# Side-chain requirements of a minibinder against Imm1

The binder studied here covered a stretch of β-sheet and its bordering loops on the Clostridium immunity protein Imm1. This surface combines exposed hydrophobic side chains with charged residues and backbone groups available for hydrogen bonding.

Target sequence: MDFSSLVLMEVDPKDKKFLRELGSYEVSQGAEYITKFYCDGSDIFINFQTDRDVEDWEYSAIFYVFSKEAFANNGYKIEDKDDEYNPSWIVSFPYTEDREEIQKNLDLIGEIIESSLKDAYKEILGKEEEYK

Starting sequence of the 94-residue helical binder: NPEVDAEIETQIKRFFMKEGLGGRLDEFKDRISEKLAKIIYKMSKEKQQQLLIFFQNMASDPSLSENERIIYETKAEVLFYLIMKLVADYLAKQ

Predicted structure:
């Protein structure tokens, strides 16, 4: 189990510029995939991506097989972010001042990130010819 | 800190001159992250936040060239990540 902490960064919703830190939170699973953790005043956003550089065929394959179902089943919004070098996504949920609720959501999202990406890696095995 | 800014800017420009615009940007970010982390870990949290705001403002400054704005955007992105991951606090404890 990997223990690390993340700072929730508040940003201006119009220009995304940093405003202040809202606090630090613990994350044990999925931290290695997370690239941003921020709040625009209304929603909390978590950007995540693959934990390695992917080949050109893998880029399309991973986006195609990646399941968003576990995020949706837990009430989280998720969108593709296809303007990065590696396959990436943005997860969001409403901001509340309840620190324990934010921590619970971060823990669950980290777990779902790790399992969903590991499942995607397994699903694309042997499929290079389909995505060339 | 102007001297910190100048050194980081020089390293970014040297990398792009050496590797070209199509080089491995992720490797460049990793090298900048290490150097920036070693510089900022002695700074207070307030100074780190002020530096981030400065980079973000320069990245949107219309009086700068597009290449200059891209360099500041890269610095801002890396610093945002380092603050979010508490890298400076980790290094200060070593």
């Amino acid at each position: 189990m990997d223990f690390s902490s993340l700072v929730l960064m508040e940003v201006d919703p119009k220009d995304k510029k940093f405003l202040r830190e809202l606090g630090s939170y613990e994350v044990s699973q999925g931290a290695e995939y997370i690239t941003k953790f921020y709040c625009d005043g209304s929603d909390i956003f978590i950007n995540f991506q693959t934990d390695r550089d992917v080949e050109d065929w893998e880029y399309s394959a991973i986006f195609y097989v990646f399941s968003k179902e576990a995020f949706a089943n837990n009430g989280y919004k998720i969108e593709d972010k296809d303007d990065e070098y590696n396959p990436s996504w943005i997860v969001s949920f409403p901001y509340t001042e309840d620190r324990e609720e934010i921590q619970k959501n971060l823990d669950l999202i980290g777990e779902i990130i790790e399992s969903s990406l590991k499942d995607a890696y397994k699903e694309i095995l042997g499929k290079e010819e389909e995505y060339k | 800190n102007p001297e910190v800014d100048a050194e980081i800017e020089t390293q970014i420009k040297r990398f792009f001159m050496k590797e070209g615009l199509g080089g491995r940007l992720d490797e460049f970010k990793d090298r900048i992250s290490e150097k920036l982390a070693k510089i900022i870990y002695k700074m207070s949290k307030e100074k780190q936040q002020q530096l981030l705001i400065f980079f973000q403002n320069m990245a949107s400054d219309p009086s700068l060239s597009e290449n200059e704005r891209i360099i500041y955007e890269t610095k801002a992105e890396v610093l945002f990540y380092l603050i979010m991951k508490l890298v400076a606090d980790y290094l200060a404890k070593q």

At the start, binder helix 3 lay against target K17, F18 and E21, while helix 4 crossed the strands carrying target L6, V7, M9, V11 and T35 to F37. Structures and outcomes alike were predicted by computer, with nothing measured in the laboratory. Each mutant carried script-chosen edits to the best binder so far, called the reference, and was compared with it.

## 1. I53→V, Q56→R, K85→A

Together, I53→V, Q56→R and K85→A greatly reduced predicted binding. In helix 3, I53 and Q56 had rested on target F18, with Q56 also hydrogen bonding to its backbone. In helix 4, K85 had touched target L6 and bonded to the target A31 backbone. The mutant could not be placed reliably, so the costly edit remained unidentified.

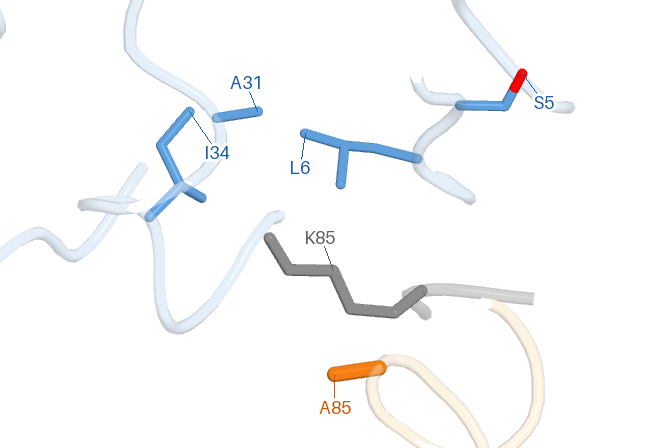
K85→A laid onto the reference pose, with the old side chain gray, the new one orange and target S5, L6, A31 and I34 blue. Each close-up shows one of several predicted models, with close polar atoms joined by dashes; the description keeps to bonds found in a majority of the models.

## 2. L86→N

L86→N, in the loop after helix 4, was predicted to strengthen binding and was carried forward. Asparagine kept leucine's contact with target V7 and added a hydrogen bond to target S5, while binder Y90 settled against target F3. An amide probably suited the neighbouring serine hydroxyl better than a hydrocarbon did.

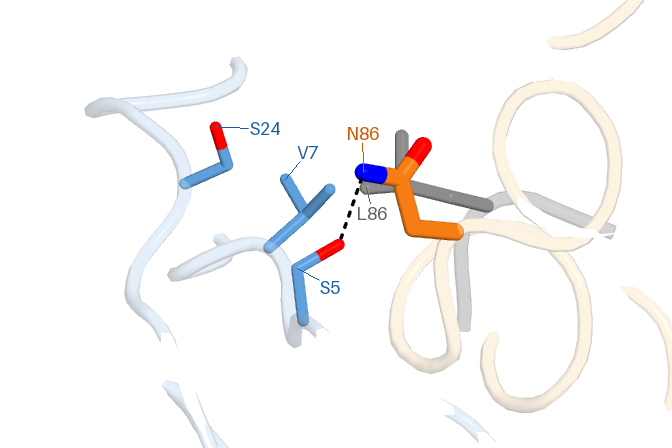
L86→N beside target S5, V7 and S24.

## 3. S33→M, E34→M, K45→N, I53→Y

With S33→M, E34→M, K45→N and I53→Y, computed binding went down sharply. S33 and E34 in helix 2 had only grazed target M1, whereas in helix 3, K45 had formed a salt bridge with target E21 and I53 had met target F18. No dependable complex emerged. Losing the charge pair or crowding target F18 could each have contributed.

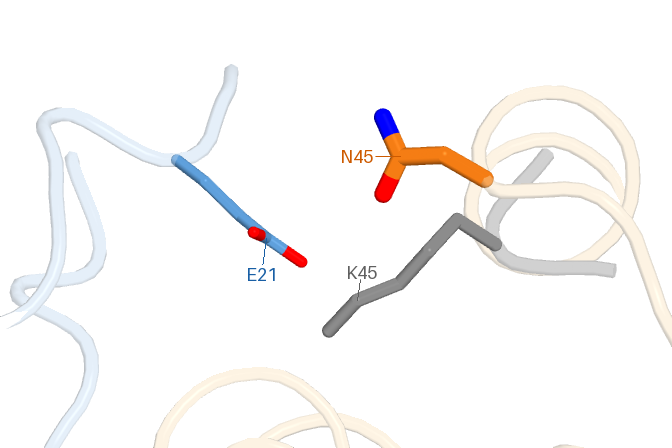
K45→N laid onto the reference pose near target E21.

## 4. R14→Y, M17→E, Q49→Y

R14→Y, M17→E and Q49→Y improved predicted binding, and this mutant became the reference. In helix 3, Y49 preserved glutamine's contact with target F18 and hydrogen bond to target E21, and added packing against target M9 and E21. A ring tipped with a hydroxyl plausibly suited this partly nonpolar, partly charged patch. The two helix 1 positions made no persistent contact at this stage, although their contribution could not be excluded.

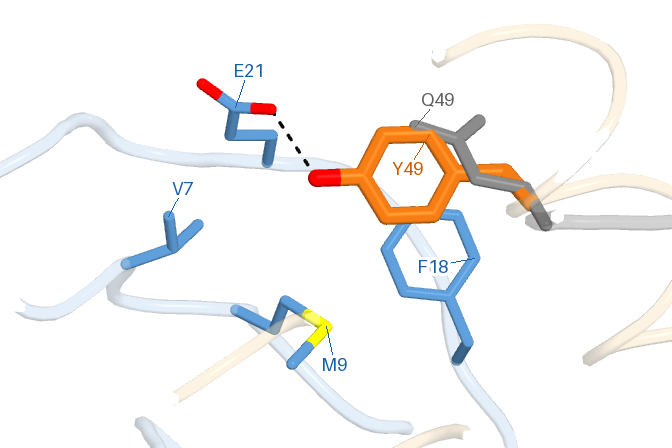
Q49→Y among target V7, M9, F18 and E21.

## 5. F80→L

The single edit F80→L was predicted to weaken binding greatly. From helix 4, phenylalanine had spanned target M9, V11, K36 and Y38. Leucine reached only target M9, with which binder Y49 also lost contact. Hydrophobicity alone was apparently insufficient without a broad ring to cover the sheet.

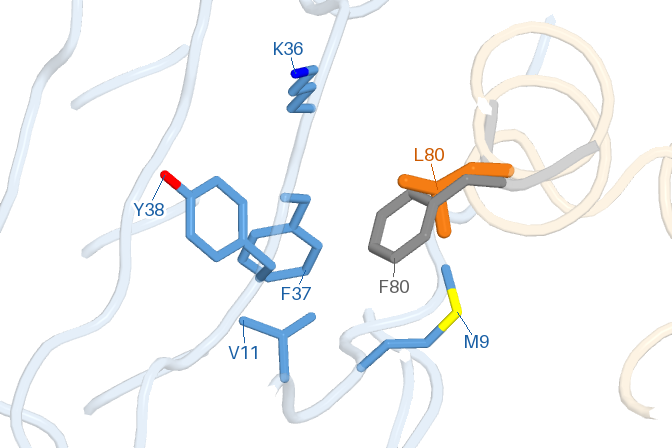
F80→L against target M9, V11, K36, F37 and Y38.

## 6. S33→L, A37→K, I53→Q

Computed binding went up with S33→L, A37→K and I53→Q, and all three were kept. Neither helix 2 position engaged the target steadily, and Q53 lay against target F18 as isoleucine had. Elsewhere, binder K85, N86 and D89 gained hydrogen bonds to target S4, while some packing on target L6, V7 and M9 disappeared. The edited residues' own contacts did not explain the gain.

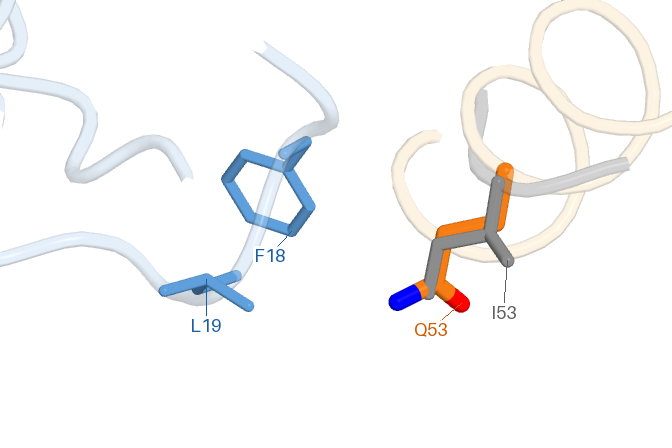
I53→Q beside target F18 and L19.

## 7. Q50→E

Q50→E left predicted binding essentially unchanged and was not adopted. Neither side chain at this helix 3 position made lasting contact with the target, which probably explained why the added charge mattered little.

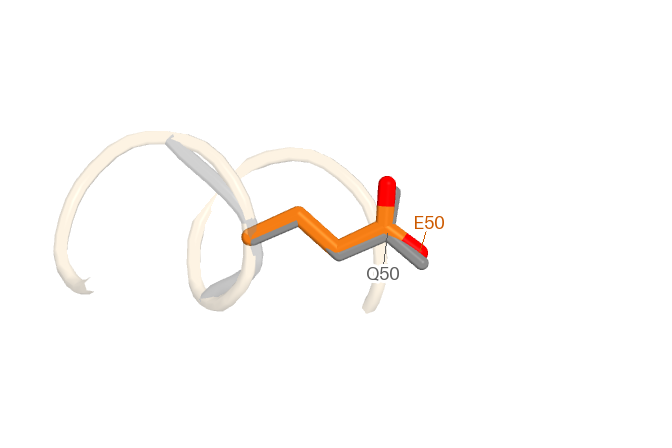
Q50→E, with no target residue near enough to draw.

## 8. D26→I, Q56→V, N86→L

D26→I, Q56→V and N86→L were expected to hurt binding severely. D26 in helix 2 had leaned on target Y85, Q56 had bonded to the target F18 backbone, and N86 to target S4 and S5. The mutant had no reliable placement. Its nonpolar replacements could form no side-chain hydrogen bonds, one plausible cause of the loss.

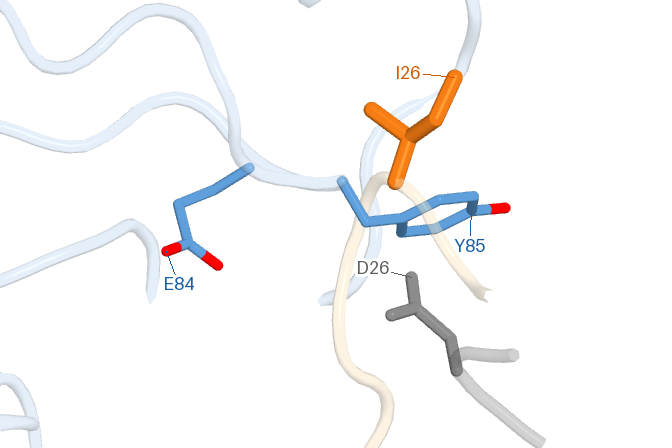
D26→I laid onto the reference pose near target E84 and Y85.

## 9. D26→I, Y49→L, K85→Y

Predicted binding was greatly reduced by D26→I, Y49→L and K85→Y. In the reference, D26 touched target Y85, Y49 bonded to target E21, and K85 bonded to the backbone of target S4, A31 and I34. The new arrangement was too uncertain to interpret, but leucine lacks a hydroxyl, and tyrosine may have substituted poorly for a flexible lysine among backbone carbonyls.

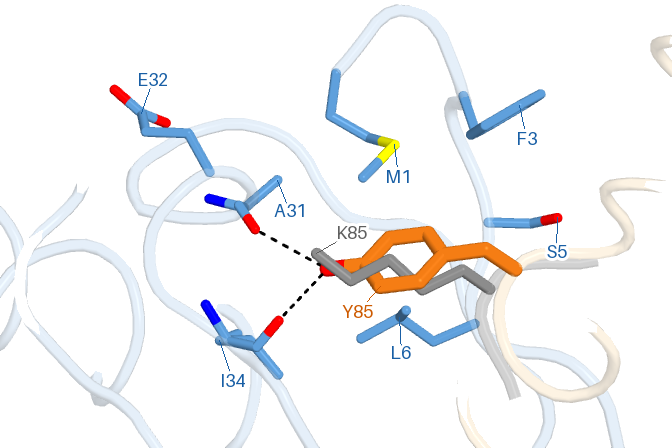
K85→Y with target M1, F3, S5, L6, A31, E32 and I34.

## 10. D26→I, F80→L, I83→Y

Combining D26→I, F80→L and I83→Y sent computed binding far down. I26 still touched target Y85, but L80 gave up target V11, K36 and Y38 while gaining target F18. Nearby in helix 4, Y83 kept target M9 and reached target F18 and E21, as binder Y49 and Q56 lost their respective hydrogen bonds to target E21 and F18. Since F80→L had been damaging alone, it may have accounted for much of the decline.

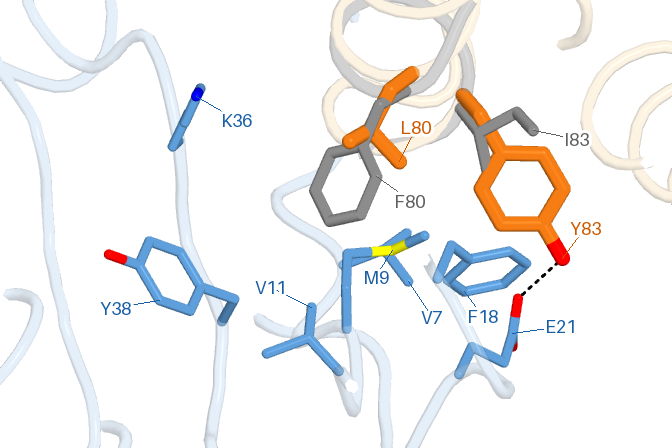
F80→L and I83→Y among target V7, M9, V11, F18, E21, K36 and Y38.

## 11. Y49→K, S63→D, N86→G

Y49→K, S63→D and N86→G were predicted to weaken binding. K49 stayed on target F18 but, despite its charge, bonded to the target L19 backbone instead of target E21. G86 only brushed target S4 and S5, and binder D89 lost its bond to target S4. Loop position 63 made no steady contact, so the other two edits seemed likelier causes.

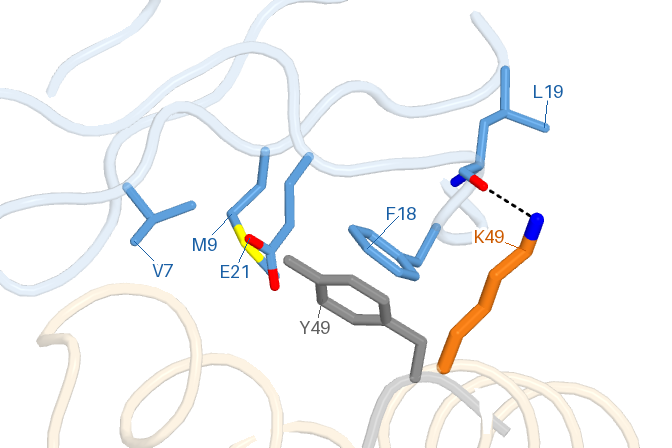
Y49→K near target V7, M9, F18, L19 and E21.

## 12. K29→G, M84→A, D89→N

A large reduction in predicted binding followed K29→G, M84→A and D89→N. In helix 4, A84 retained the backbone hydrogen bond with target V7 but lost methionine's packing on target M9 and T35 to F37. In helix 5, N89 no longer bonded to target S4. Either loss could have mattered, whereas K29 had scarcely reached target E84.

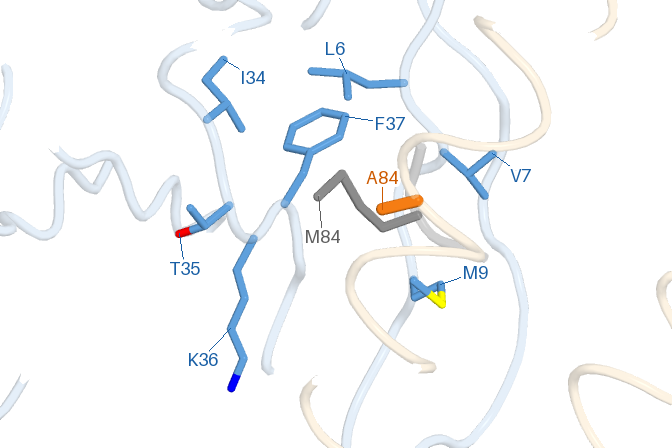
M84→A over target L6, V7, M9 and I34 to F37.

## 13. N57→D

With N57→D, computed binding stayed about level, and the reference was retained. On helix 3, a hydrogen bond to target K17 became a salt bridge. The added attraction may have been offset by the cost of drawing a charged group out of water.

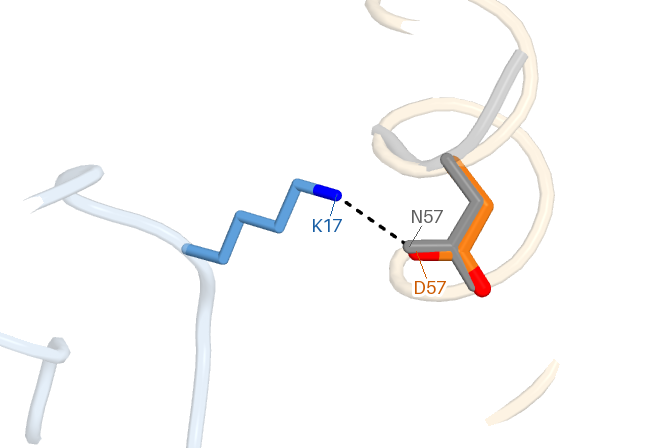
N57→D facing target K17.

## 14. K45→Y

K45→Y alone was expected to hurt binding greatly. It removed the salt bridge from helix 3 to target E21, and no trustworthy complex was obtained. The positive charge was probably important, consistent with mutant 3, although tyrosine's bulk might also have interfered.

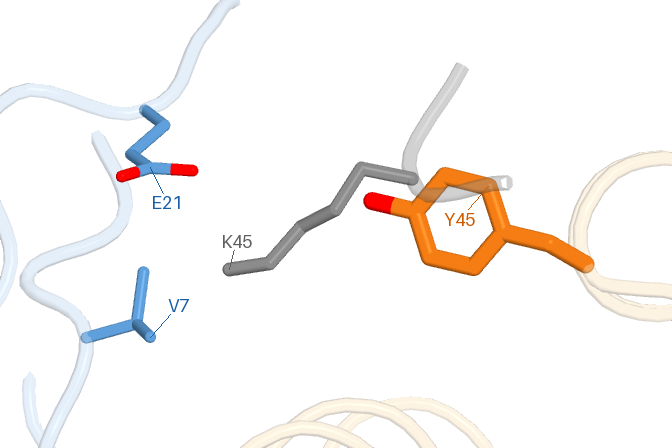
K45→Y laid onto the reference pose near target V7 and E21.

## 15. D26→N, F80→Y, M84→V, Y90→F

Computed binding went down steeply with D26→N, F80→Y, M84→V and Y90→F. N26 and F90 preserved their predecessors' contacts, but Y80 lost target V11 and Y38, and V84 lost target T35 and F37. Binder K85 and N86 also released target S4. Poorer coverage of the sheet was a reasonable explanation, though no edit was isolated.

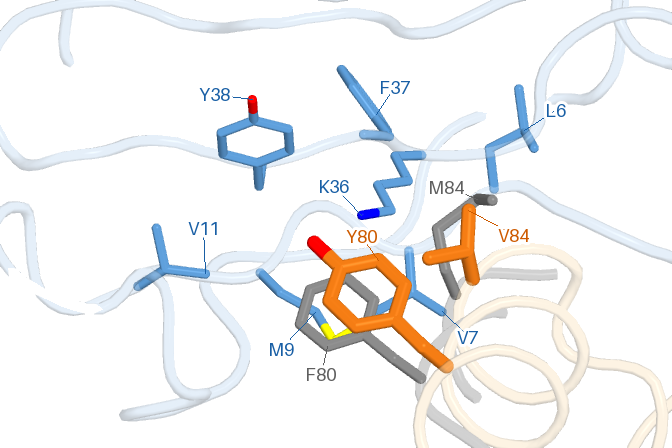
M84→V and F80→Y against target L6, V7, M9, V11 and K36 to Y38.

## 16. K29→R, K85→V, Y90→L

K29→R, K85→V and Y90→L reduced predicted binding. R29, like lysine, only skimmed target E84. V85 and L90 both stayed on target F3, but V85 lost its hydrogen bonds to the target backbone and L90 lost target D2. Bonds from binder N86 and D89 to target S4 and S5 also vanished, suggesting a looser hold on the target's N-terminal segment.

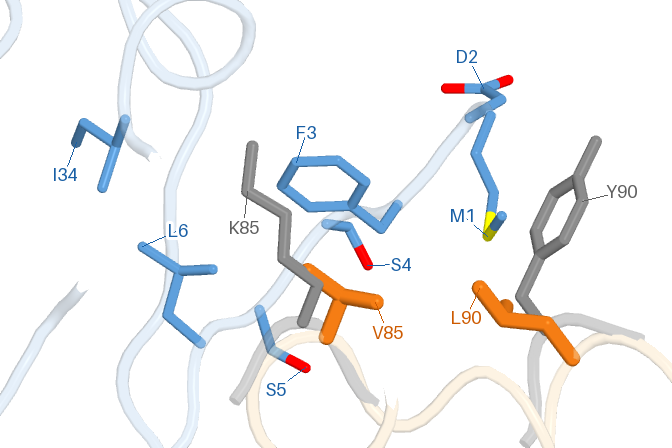
K85→V and Y90→L beside target M1 to L6 and I34.

## 17. M84→T

Predicted binding was practically unchanged by M84→T, which was not kept. Threonine maintained the backbone bond with target V7 and contact with target K36 and F37, though not target M9 or T35. Binder K85 gained a bond to the target E32 backbone. Methionine's full length therefore appeared dispensable, perhaps because threonine, unlike alanine and valine in earlier mutants, still reached target F37.

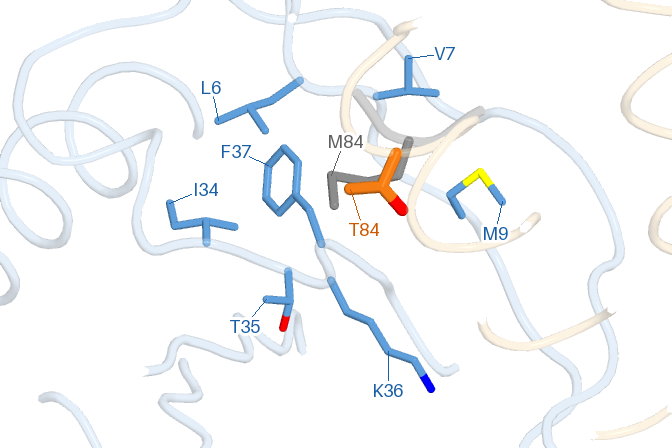
M84→T over target L6, V7, M9 and I34 to F37.

## 18. V4→I, K38→E, N57→D, K75→Q

V4→I, K38→E, N57→D and K75→Q were predicted to strengthen binding and entered the reference. In helix 1, I4 and E7 now met target M1, while K13 paired with target D53 and rested on target Y85. Binder K85 and N86 lost their backbone bonds to target S4. D57 formed a salt bridge with target K17, which alone had made little difference, and positions 38 and 75 had no steady contacts. Closer engagement of helix 1 may have explained the gain, but no single edit could be credited.

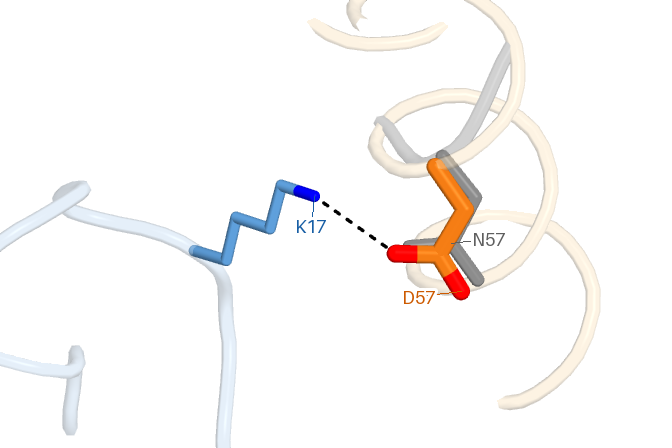
N57→D beside target K17.

## 19. Y49→K, D57→Y, S60→Y, M84→R

Y49→K, D57→Y, S60→Y and M84→R drove computed binding far down. Y49 had bonded to target E21, D57 and S60 had held target K17, and M84 had nestled among target L6, M9 and I34 to F37. The mutant's position could not be resolved. Arginine in a largely nonpolar site and bulky rings around target K17 were both possible causes, as was the loss of Y49.

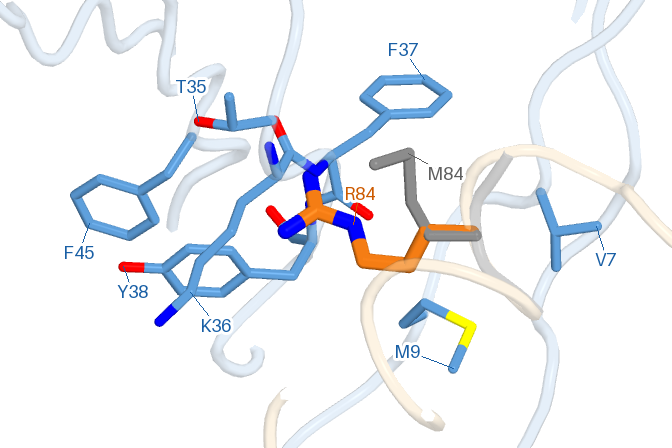
M84→R laid onto the reference pose near target V7, M9, T35 to Y38 and F45.

## The final design and the target's preferences

Mutant 18 was the best design overall, with predicted binding greatly improved over the start. It carried V4→I, R14→Y, M17→E, S33→L, A37→K, K38→E, Q49→Y, I53→Q, N57→D, K75→Q and L86→N.

Final sequence: NPEIDAEIETQIKYFFEKEGLGGRLDEFKDRILEKLKEIIYKMSKEKQYQLLQFFQDMASDPSLSENERIIYETQAEVLFYLIMKNVADYLAKQ

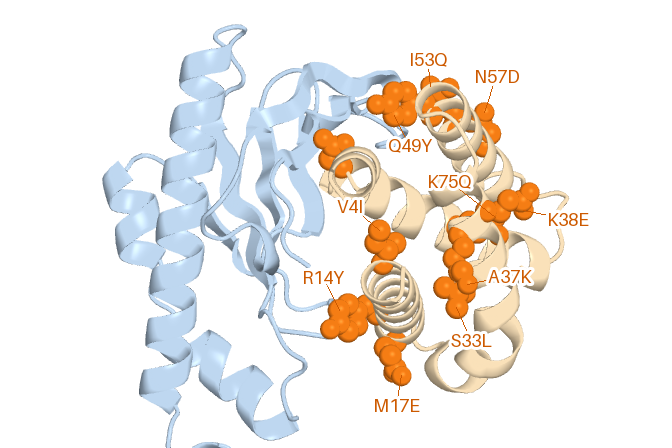
The final complex, with the target pale blue, the binder pale orange and side chains that differ from the start as orange spheres.

At the centre of the interface, the predictions favored phenylalanine at binder position 80, over target M9 and V11, and lysine at 45, opposite target E21. Single edits supported both. Position 84 accepted methionine or threonine, each reaching target F37 and pairing with the target V7 backbone.

Around this centre, they favored hydrogen-bonding side chains: asparagine at 86 for target S5 and, on the less direct evidence of combined edits, tyrosine at 49, glutamine at 56, lysine at 85 and aspartate at 89. Either asparagine or aspartate at 57 suited target K17. In the final model, helix 1 extended the interface, with I4 on target M1 and K13, Y14, E17 and K18 along target D53 and E84 to N86, although their separate contributions were untested.

The predictions argued most directly against leucine at 80 and tyrosine at 45. Combined edits also cautioned against alanine, valine or arginine at 84, lysine at 49, and nonpolar replacements at 49, 56, 85 or 86.